Interviewer: Which surface does this antibody Fv cover on its target, the TrpR-like protein YerC/YecD from the Terrabacteria group?

The target sequence is: MYQSRFKDVSIDKLFEAILLLENEEECYRFFEDICTVSELKSLAQRLEVAKMLDQEKTYTDIATETGASTATISRVKKCLNYGADGYRLVLDKLQNINNRGVD

The starting design is: VH: QVQLQESGPGLVKPSETLSLTCTVSGYSISVDEGWGWIRQPPGKGLEWIGSIFYNGKTYYNPSLKTRVTISVDTSKNQFSLKLSSVTAADTAVYYCARNLEIGDGWIYIVTAAFDIWGQGTMVTVSS VL: QSALTQPPSASGSPGQSVTISCTGTSSDFNEDNEVSWYQQHPGKAPKLMIYENSKRPSGVPDRFSGSKSGNTASLTVSGLQAEDEADYYCSSELRGNTVVFGGGTKLTVL

Modelled complex:
């Protein structure tokens, strides 16, 4: 069982709200209200970096494709390899959706 | 302050299993950290054996992978090394170490570097 | 046959600067790999001196500096002191999450 070192009541409530989102439209509406453009683009960039690292792409290819800095790519790599397995969890779920044609 | 101490038999017979324990004091082992084993044959360089990370995820030196098991016992605040089928080539000082964690604005960044080391324990493989 | 090659020895006089190189010999080592440096006095455990190519842990004096260009990393010790006489190892994580150490450099203070 995963035990976060940053567990907090307000963060728990944020995740409760996120878990209520049911589709892409609701995600866009909530994250557009809660994030700056830069914040949302950074989150999306980090996920694409993680995907490309998992495909064993080079830092040069990743930087060119995503616009991420070498520093960002290095941090995402460390999270993918040594972190909370959050990238692994999501990438596996995304692969299963693509393989099964889920809506 | 965090301290690491290796313990185990100093003499192991060939073909047997080398078993070492690292006791962590001044800190409670958690699932978010990395812990490693490194060895150094007498008069020679350092060789990484393996590391254990989040939820028991392990990485091993490919040259040793078939013989190595690293595990964590959080109830004893310890992690351990088992190296099977030892030979004289496994004679070395064995160090336990903690992987460096950096906090540069990201929530958790564990690295492959080792910032805290035990004092080392000599293990001799001889009949 | 480490994937990281270091000179076996280096030397300098007190107050001088010495640079120790660490060169990758594997196709798995390039400009994207990050290098750490360790100092080891005889009979002692290694001490981390540099991580992420150039960053110093707390308590490491700034006369220890690191850099990396392409497949070669360097550790520079300026203002050389007698206590700097030790073995120095570079280390990196290669593909497959494999940690490797260089063969080591014995630094002698003359």
């Amino acid at each position: 069982m995963y035990q976060s070192r940053f567990k907090d009541v307000s963060i728990d409530k944020l995740f409760e709200a996120i878990l209520l989102l049911e589709n892409e439209e609701e995600c866009y509406r909530f994250f557009e209200d809660i994030c700056t453009v830069s914040e949302l683009k950074s989150l999306a960039q980090r996920l694409e970096v993680a995907k490309m690292l998992d495909q064993e792409k080079t830092y040069t290819d990743i930087a060119t494709e995503t616009g991420a800095s070498t520093a960002t790519i290095s941090r995402v790599k460390k999270c993918l390899n040594y972190g909370a397995d959050g990238y692994r969890l999501v990438l596996d779920k995304l692969q299963n959706i693509n393989n099964r044609g889920v809506d | 302050q965090v301290q690491l101490q290796e313990s185990g038999p100093g003499l192991v017979k060939p073909s047997e299993t080398l078993s070492l324990t690292c006791t962590v004091s001044g800190y409670s082992i958690s699932v978010d950290e990395g812990w490693g084993w490194i060895r150094q044959p007498p008069g020679k360089g350092l060789e990484w054996i393996g590391s254990i990370f989040y939820n028991g995820k392990t990485y091993y030196n490919p040259s040793l992978k078939t013989r190595v098991t690293i595990s964590v016992d959080t109830s004893k605040n310890q992690f351990s090394l088992k190296l099977s089928s030892v030979t004289a080539a496994d004679t070395a000082v064995y160090y336990c170490a903690r992987n460096l964690e950096i906090g540069d604005g990201w929530i958790y960044i564990v690295t492959a570097a080792f910032d805290i080391w035990g004092q080392g324990t000599m293990v001799t493989v001889s009949s | 046959q480490s994937a990281l090659t270091q000179p076996p020895s280096a030397s300098g006089s007190p107050g001088q600067s010495v640079t120790i190189s660490c060169t990758g010999t594997s196709s798995d080592f390039n400009e994207d790999n990050e290098v750490s440096w360790y100092q080891q006095h005889p009979g002692k455990a290694p001490k981390l001196m540099i991580y992420e190519n150039s960053k110093r842990p707390s308590g490491v004096p700034d006369r220890f500096s690191g850099s990396k260009s392409g497949n070669t990393a360097s550790l520079t010790v300026s203002g050389l002191q007698a206590e700097d006489e030790a073995d120095y190892y570079c280390s990196s994580e290669l593909r497959g999450n494999t940690v490797v150490f260089g063969g080591g450099t014995k630094l002698t203070v003359l």

Designer: It covers the helical stretch from S74 to Y82, the loop after it, and the N-terminal segment around R5 and F6. Numbering runs sequentially along each chain, and residues not called heavy or light are the target's. All structures and effects on binding here are computed, with no experiment behind them.

Interviewer: The first step pairs heavy D104Y and I109Q in CDR-H3. The aspartate forms a salt bridge with R75, and the isoleucine lies against R75 and K78. What happens?

Designer: The variant ranks lower and has no reliable pose. Losing both a charge partner and a nonpolar contact for R75 may explain it.

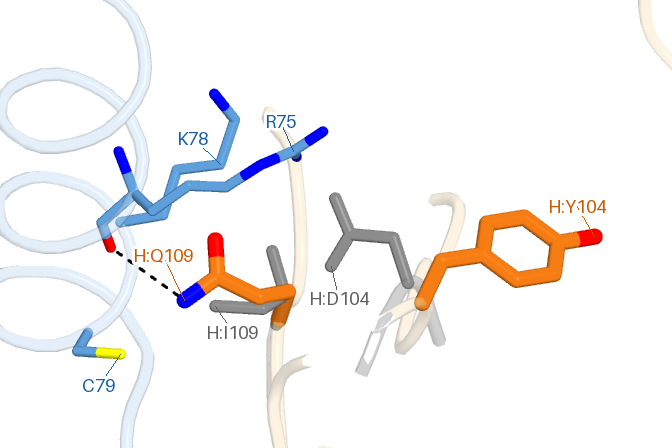
Heavy I109Q and D104Y beside R75, K78 and C79, with old side chains gray, new ones orange and target residues blue. Each close-up shows one of several predicted models, with close polar atoms joined by dashes; only those that persist from model to model count as bonds in the text.

Interviewer: What about heavy K57N and W106E? The lysine pairs with D85, and the tryptophan rests on R46 and R75.

Designer: They are expected to reduce affinity. The pose is uncertain, but glutamate's charge may not make up for a lost ring and salt bridge.

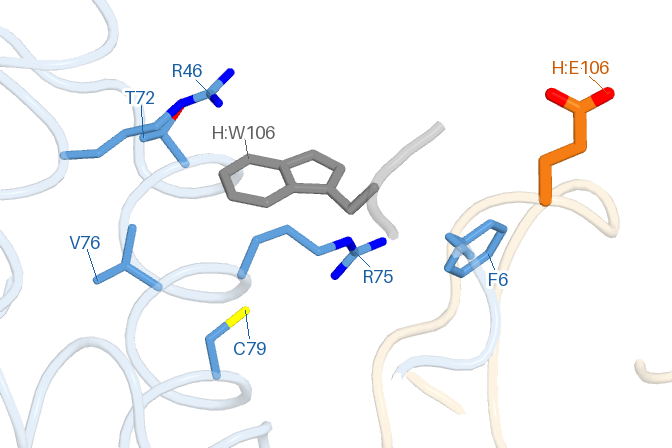
Heavy W106E, laid onto the earlier design's pose, near F6, R46 and R75.

Interviewer: Light E93 in CDR-L3 hydrogen-bonds to Y82 and leans on it. How does light E93K fare?

Designer: The modelled interface deteriorates sharply, leaving no dependable pose. Lysine cannot accept a hydrogen bond, and it brings positive charge to an already basic helix.

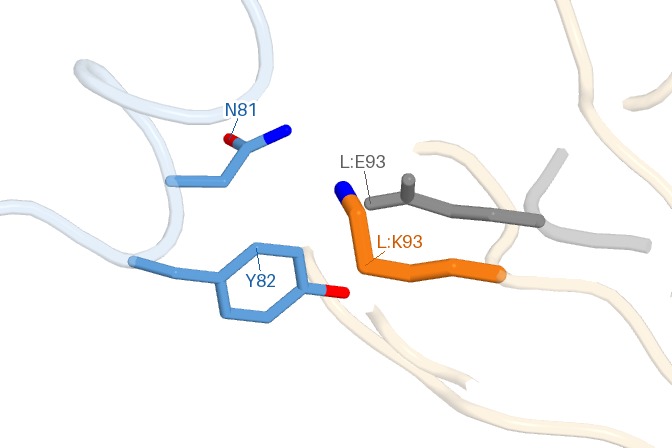
Light E93K beside N81 and Y82.

Interviewer: Light D32 touches Y59 and hydrogen-bonds to its backbone. And light D32V?

Designer: It ranks about level. Valine meets Y59, T70, I73 and S74, and light E93 gains a salt bridge with K77, so new contacts may offset the lost bond. The starting design remains the working design.

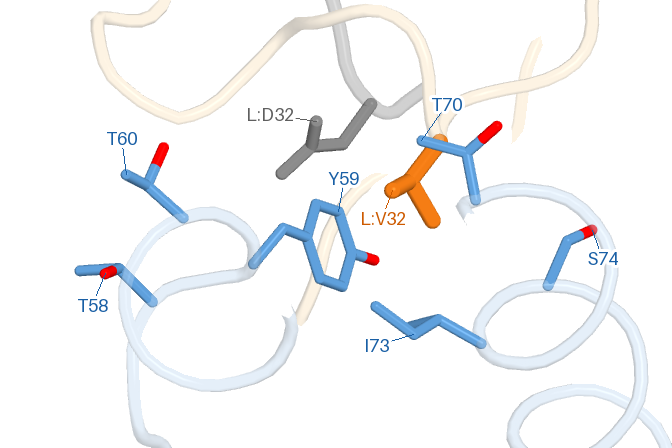
Light D32V near Y59, T70, I73 and S74.

Interviewer: Next come heavy E101D, heavy I107V and light E93Q, at residues contacting R5, F6 and Y82 respectively.

Designer: Together they are expected to reduce affinity, and the model cannot place the antibody with confidence. Shorter reach or lost charge could be responsible.

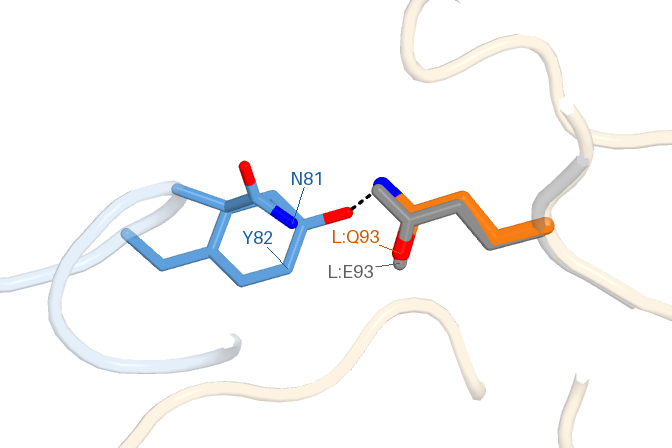
Light E93Q beside N81 and Y82.

Interviewer: Take heavy Y27F, Y54R and T111V. The first tyrosine grazes R5, the second sits against Y2 and A84, and the threonine meets K78.

Designer: Predicted affinity is essentially unchanged. The phenylalanine has no steady contact, the arginine hydrogen-bonds to Y2, and the valine still meets K78. Heavy V110 loses Y82, so gains and losses may cancel.

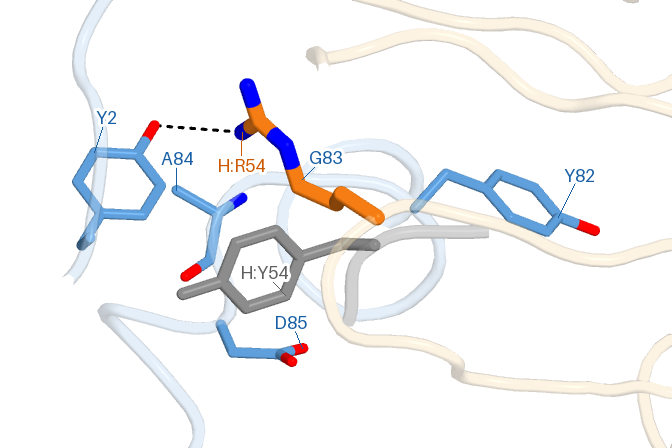
Heavy Y54R near Y2, G83 and A84.

Interviewer: How about heavy D32E, heavy Y59R and light E52Y? The aspartate pairs with R5, the tyrosine contacts Y82 and the N81 backbone, and the glutamate bridges R75 and K78.

Designer: That combination ranks lower, without a trustworthy pose. Removing an acid and adding an arginine plausibly suits this basic surface poorly.

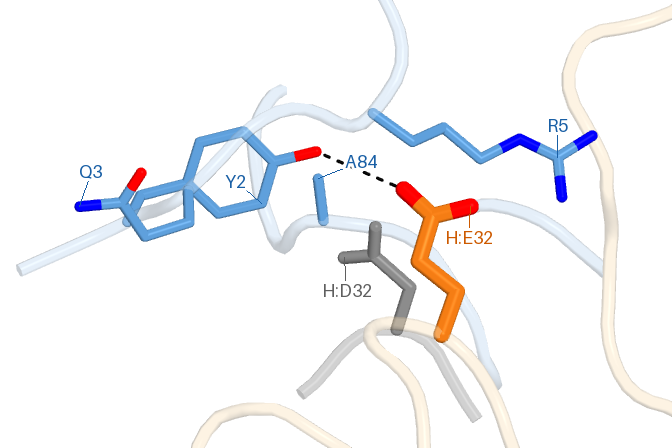
Heavy D32E near Y2, Q3 and R5.

Interviewer: Light E93G removes the side chain that bonds to Y82. What follows?

Designer: A large predicted loss of affinity, and no convincing pose. Glycine adds no positive charge, so with the lysine result this suggests the glutamate itself matters.

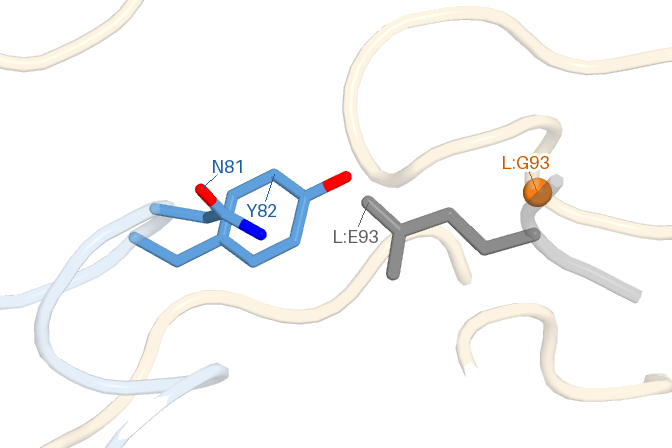
Light E93G beside N81 and Y82.

Interviewer: Suppose heavy D32E and D104Y come together, altering the partners of R5 and R75.

Designer: The modelled interface deteriorates greatly, and the pose is unresolved. Disturbing both salt bridges may be costly, though neither mutation appears alone.

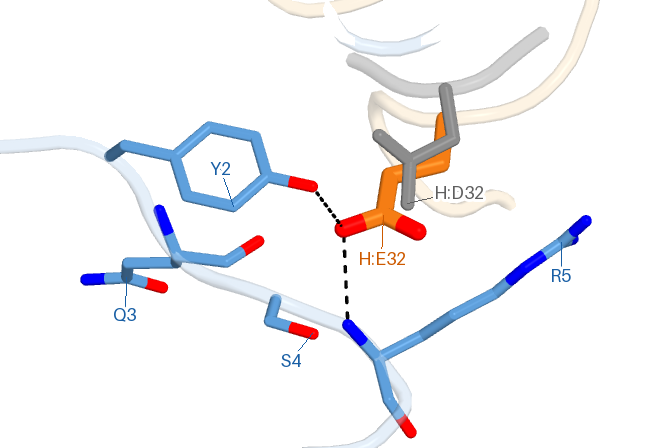
Heavy D32E near Q3, S4 and R5.

Interviewer: Heavy F53 lies on Y82, and heavy Y108 on R5 and F6. What do heavy F53Y and Y108G do?

Designer: The ranking hardly moves, and the working design stays. The new tyrosine keeps Y82, while glycine only brushes R5 and F6, so the ring at heavy 108 seems dispensable.

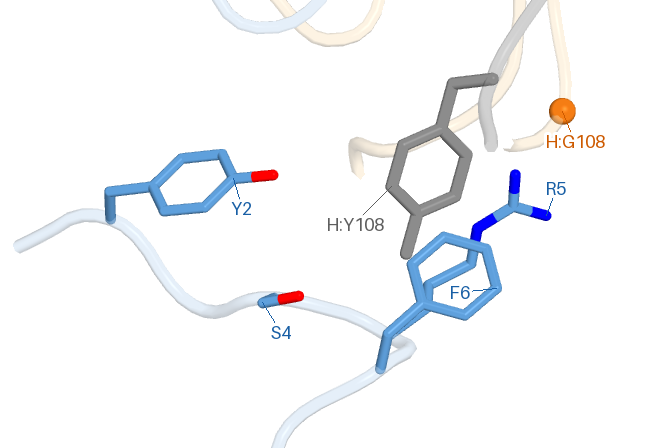
Heavy Y108G near R5 and F6.

Interviewer: Then consider heavy Y108P, heavy V110F and light R95K. The tyrosine covers R5 and F6, the valine touches Y82, and the arginine skims E56.

Designer: The modelled interface improves, and this becomes the working design. Proline contacts F6 and its backbone hydrogen-bonds to R5, while the phenylalanine and lysine make only faint contact. Heavy I102 gains K78, heavy I109 gains Y82, and the heavy I107 backbone bonds to R75, which loses its salt bridges to heavy D104 and light E52. CDR-H3 may be settling into a better fit, but no single mutation can be credited.

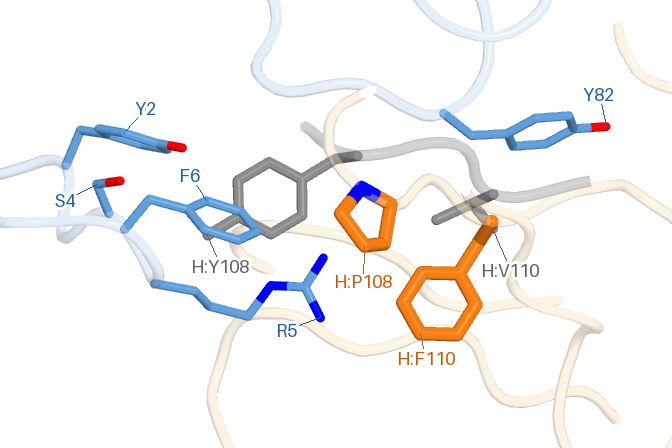
Heavy Y108P and V110F near R5, F6 and Y82.

Interviewer: What of heavy Y54L, where the ring meets Y2 and A84?

Designer: Expected affinity stays much the same. Leucine makes no lasting contact, which suggests this edge contributes little.

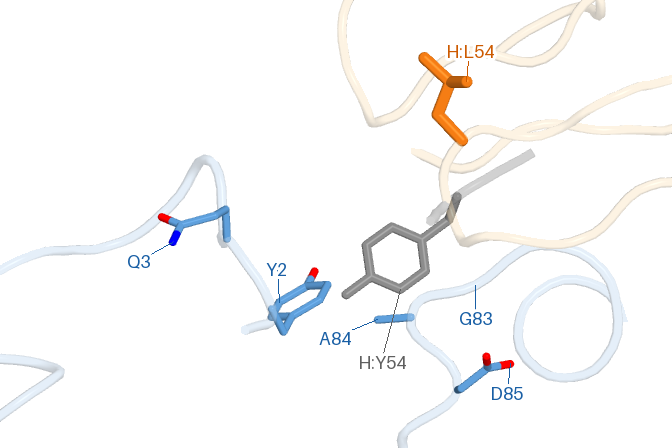
Heavy Y54L near Y2, A84 and D85.

Interviewer: The next step combines heavy K57R, W106Q and A112L, whose original residues touch D85, R46 with R75, and Y82.

Designer: It ranks lower. Arginine keeps D85 and adds bonds to the L80 and N81 backbone, and leucine keeps Y82. Glutamine loses R46, however, and heavy P108 loses its bond to R5. The missing tryptophan is a plausible cause, though unproven.

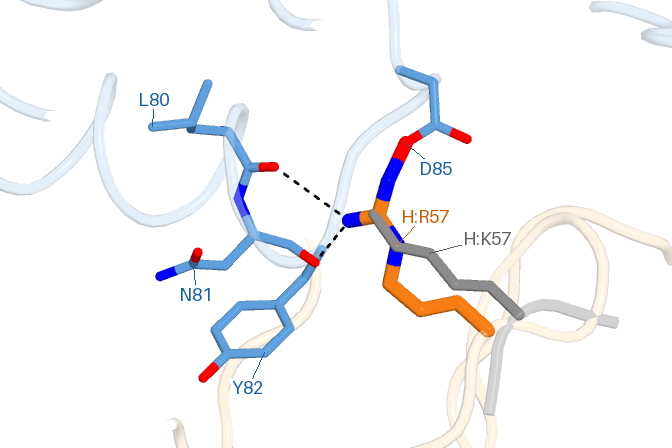
Heavy K57R near L80, N81 and D85.

Interviewer: Heavy I109 now touches R75, K78, C79, Y82 and G83. What does heavy I109V do?

Designer: It is expected to enhance affinity and is carried forward. Valine keeps those neighbours except G83, heavy Y54 gains D85, and the heavy P108 bond to R5 goes. A smaller nonpolar group may sit more easily against the helix, though the contacts alone don't show why.

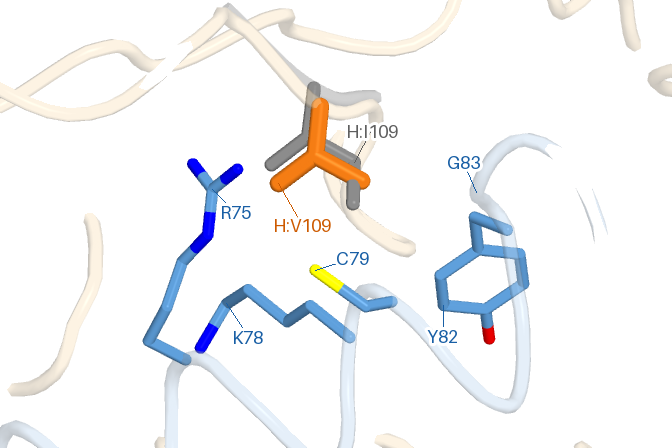
Heavy I109V against R75, K78, C79, Y82 and G83.

Interviewer: Heavy F110 only grazes K78 and Y82. And heavy F110I?

Designer: It ranks far lower, with no credible pose. Such light contacts don't explain that; perhaps the ring supports the loop's present shape.

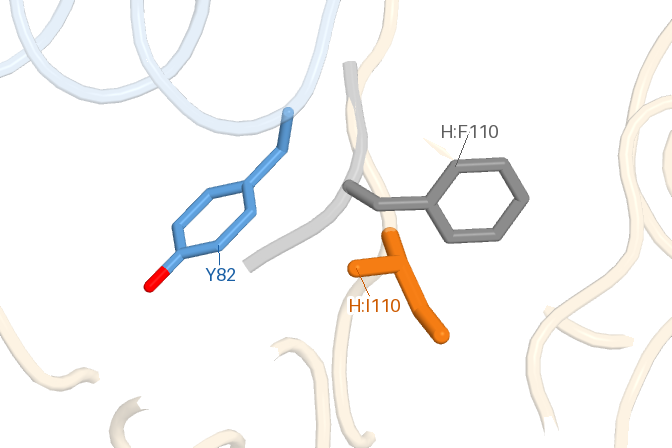
Heavy F110I beside Y82.

Interviewer: Now heavy F53V, G103A and V109T. The phenylalanine meets Y82, the glycine brushes R75, and the valine spans R75, K78, C79 and Y82.

Designer: The modelled interface deteriorates. Heavy V53 still reaches Y82, alanine has no stable contact, and threonine retains only R75, although heavy D104 regains its salt bridge. A hydroxyl may be unwelcome in the valine's nonpolar site, but the other mutations could contribute.

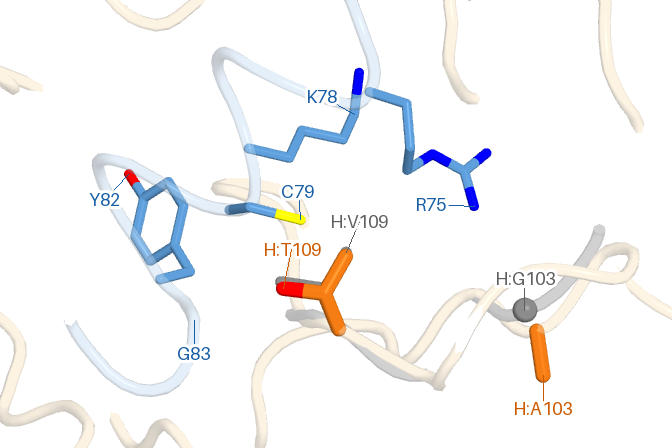
Heavy V109T and G103A near R75, K78, C79 and Y82.

Interviewer: What about heavy F110W with light E34V? The phenylalanine skims K78 and Y82, while the glutamate bonds to S74 and pairs with K78.

Designer: The pair is expected to reduce affinity substantially. Tryptophan makes only marginal contacts, valine holds none, and light D32 loses its bond to the backbone of Y59. Depriving K78 of an acid is a likely cost, and the larger ring may add to it.

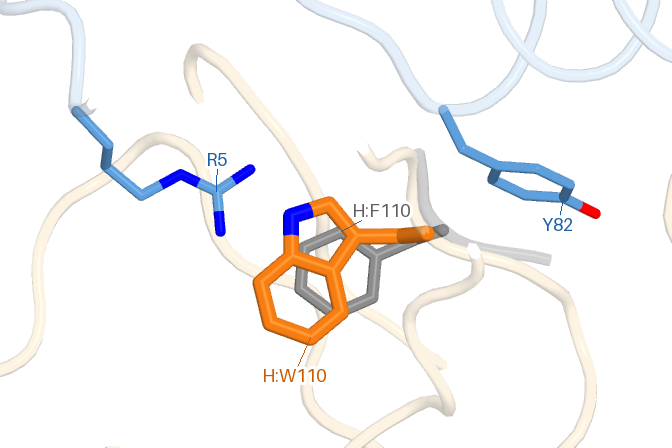
Heavy F110W near R5 and Y82.

Interviewer: By now heavy D32 just brushes Q3, and light N97 hydrogen-bonds to N81. How do heavy D32H and light N97A fare?

Designer: They rank higher, and both join the working design. Histidine bonds to the Q3 backbone and lies against R5, and alanine contacts Y82. Heavy F110 closes on Y82 and light E93 picks up N81, while heavy Y54 lets go of A84 and D85. Closer packing around R5 and Y82 may explain the gain.

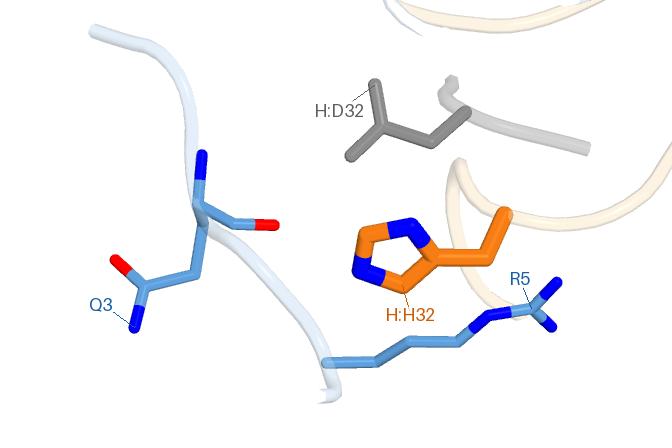
Heavy D32H beside Q3 and R5.

Interviewer: Which design comes out best overall?

Designer: That one, carrying heavy D32H, Y108P, I109V and V110F with light R95K and N97A. It ranks far above the start, and its predicted interface is moderately confident.

Its sequence is: VH: QVQLQESGPGLVKPSETLSLTCTVSGYSISVHEGWGWIRQPPGKGLEWIGSIFYNGKTYYNPSLKTRVTISVDTSKNQFSLKLSSVTAADTAVYYCARNLEIGDGWIPVFTAAFDIWGQGTMVTVSS VL: QSALTQPPSASGSPGQSVTISCTGTSSDFNEDNEVSWYQQHPGKAPKLMIYENSKRPSGVPDRFSGSKSGNTASLTVSGLQAEDEADYYCSSELKGATVVFGGGTKLTVL

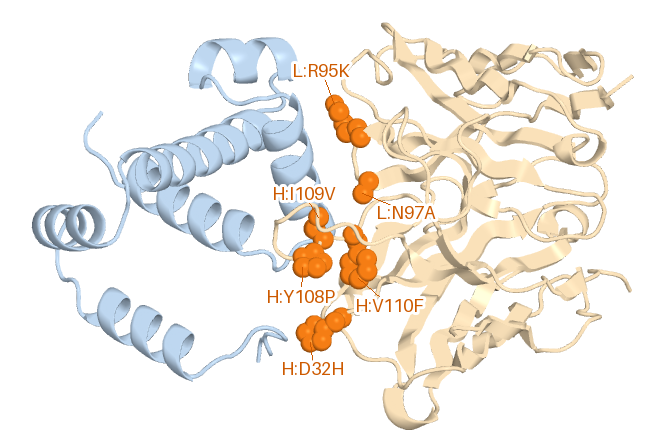
The final complex, with the target pale blue, the binder pale orange and side chains that differ from the start as orange spheres.

Interviewer: So what does this target want from a binder?

Designer: The predictions favor surrounding Y82 with the rings of heavy F53, Y59 and F110, a small light A97, and light E93 as a hydrogen-bond partner. Along R75, K78 and C79 they favor a compact nonpolar side chain, heavy V109, with heavy W106 spanning R46 and R75.

They also favor complementary charges: light E34 and E52 at K78, heavy E101 at R5, and heavy K57 at D85, though these positions only change in combinations. Heavy H32, I107 and P108 cover the N-terminal segment, while heavy 54 and light 32 tolerate substitution.

The clearest things to avoid are lysine or glycine at light 93 and, in the remodelled loop, isoleucine at heavy 110. With less certainty, the predictions also disfavor polar side chains at heavy 106 and 109, and stripping the acids from around K78.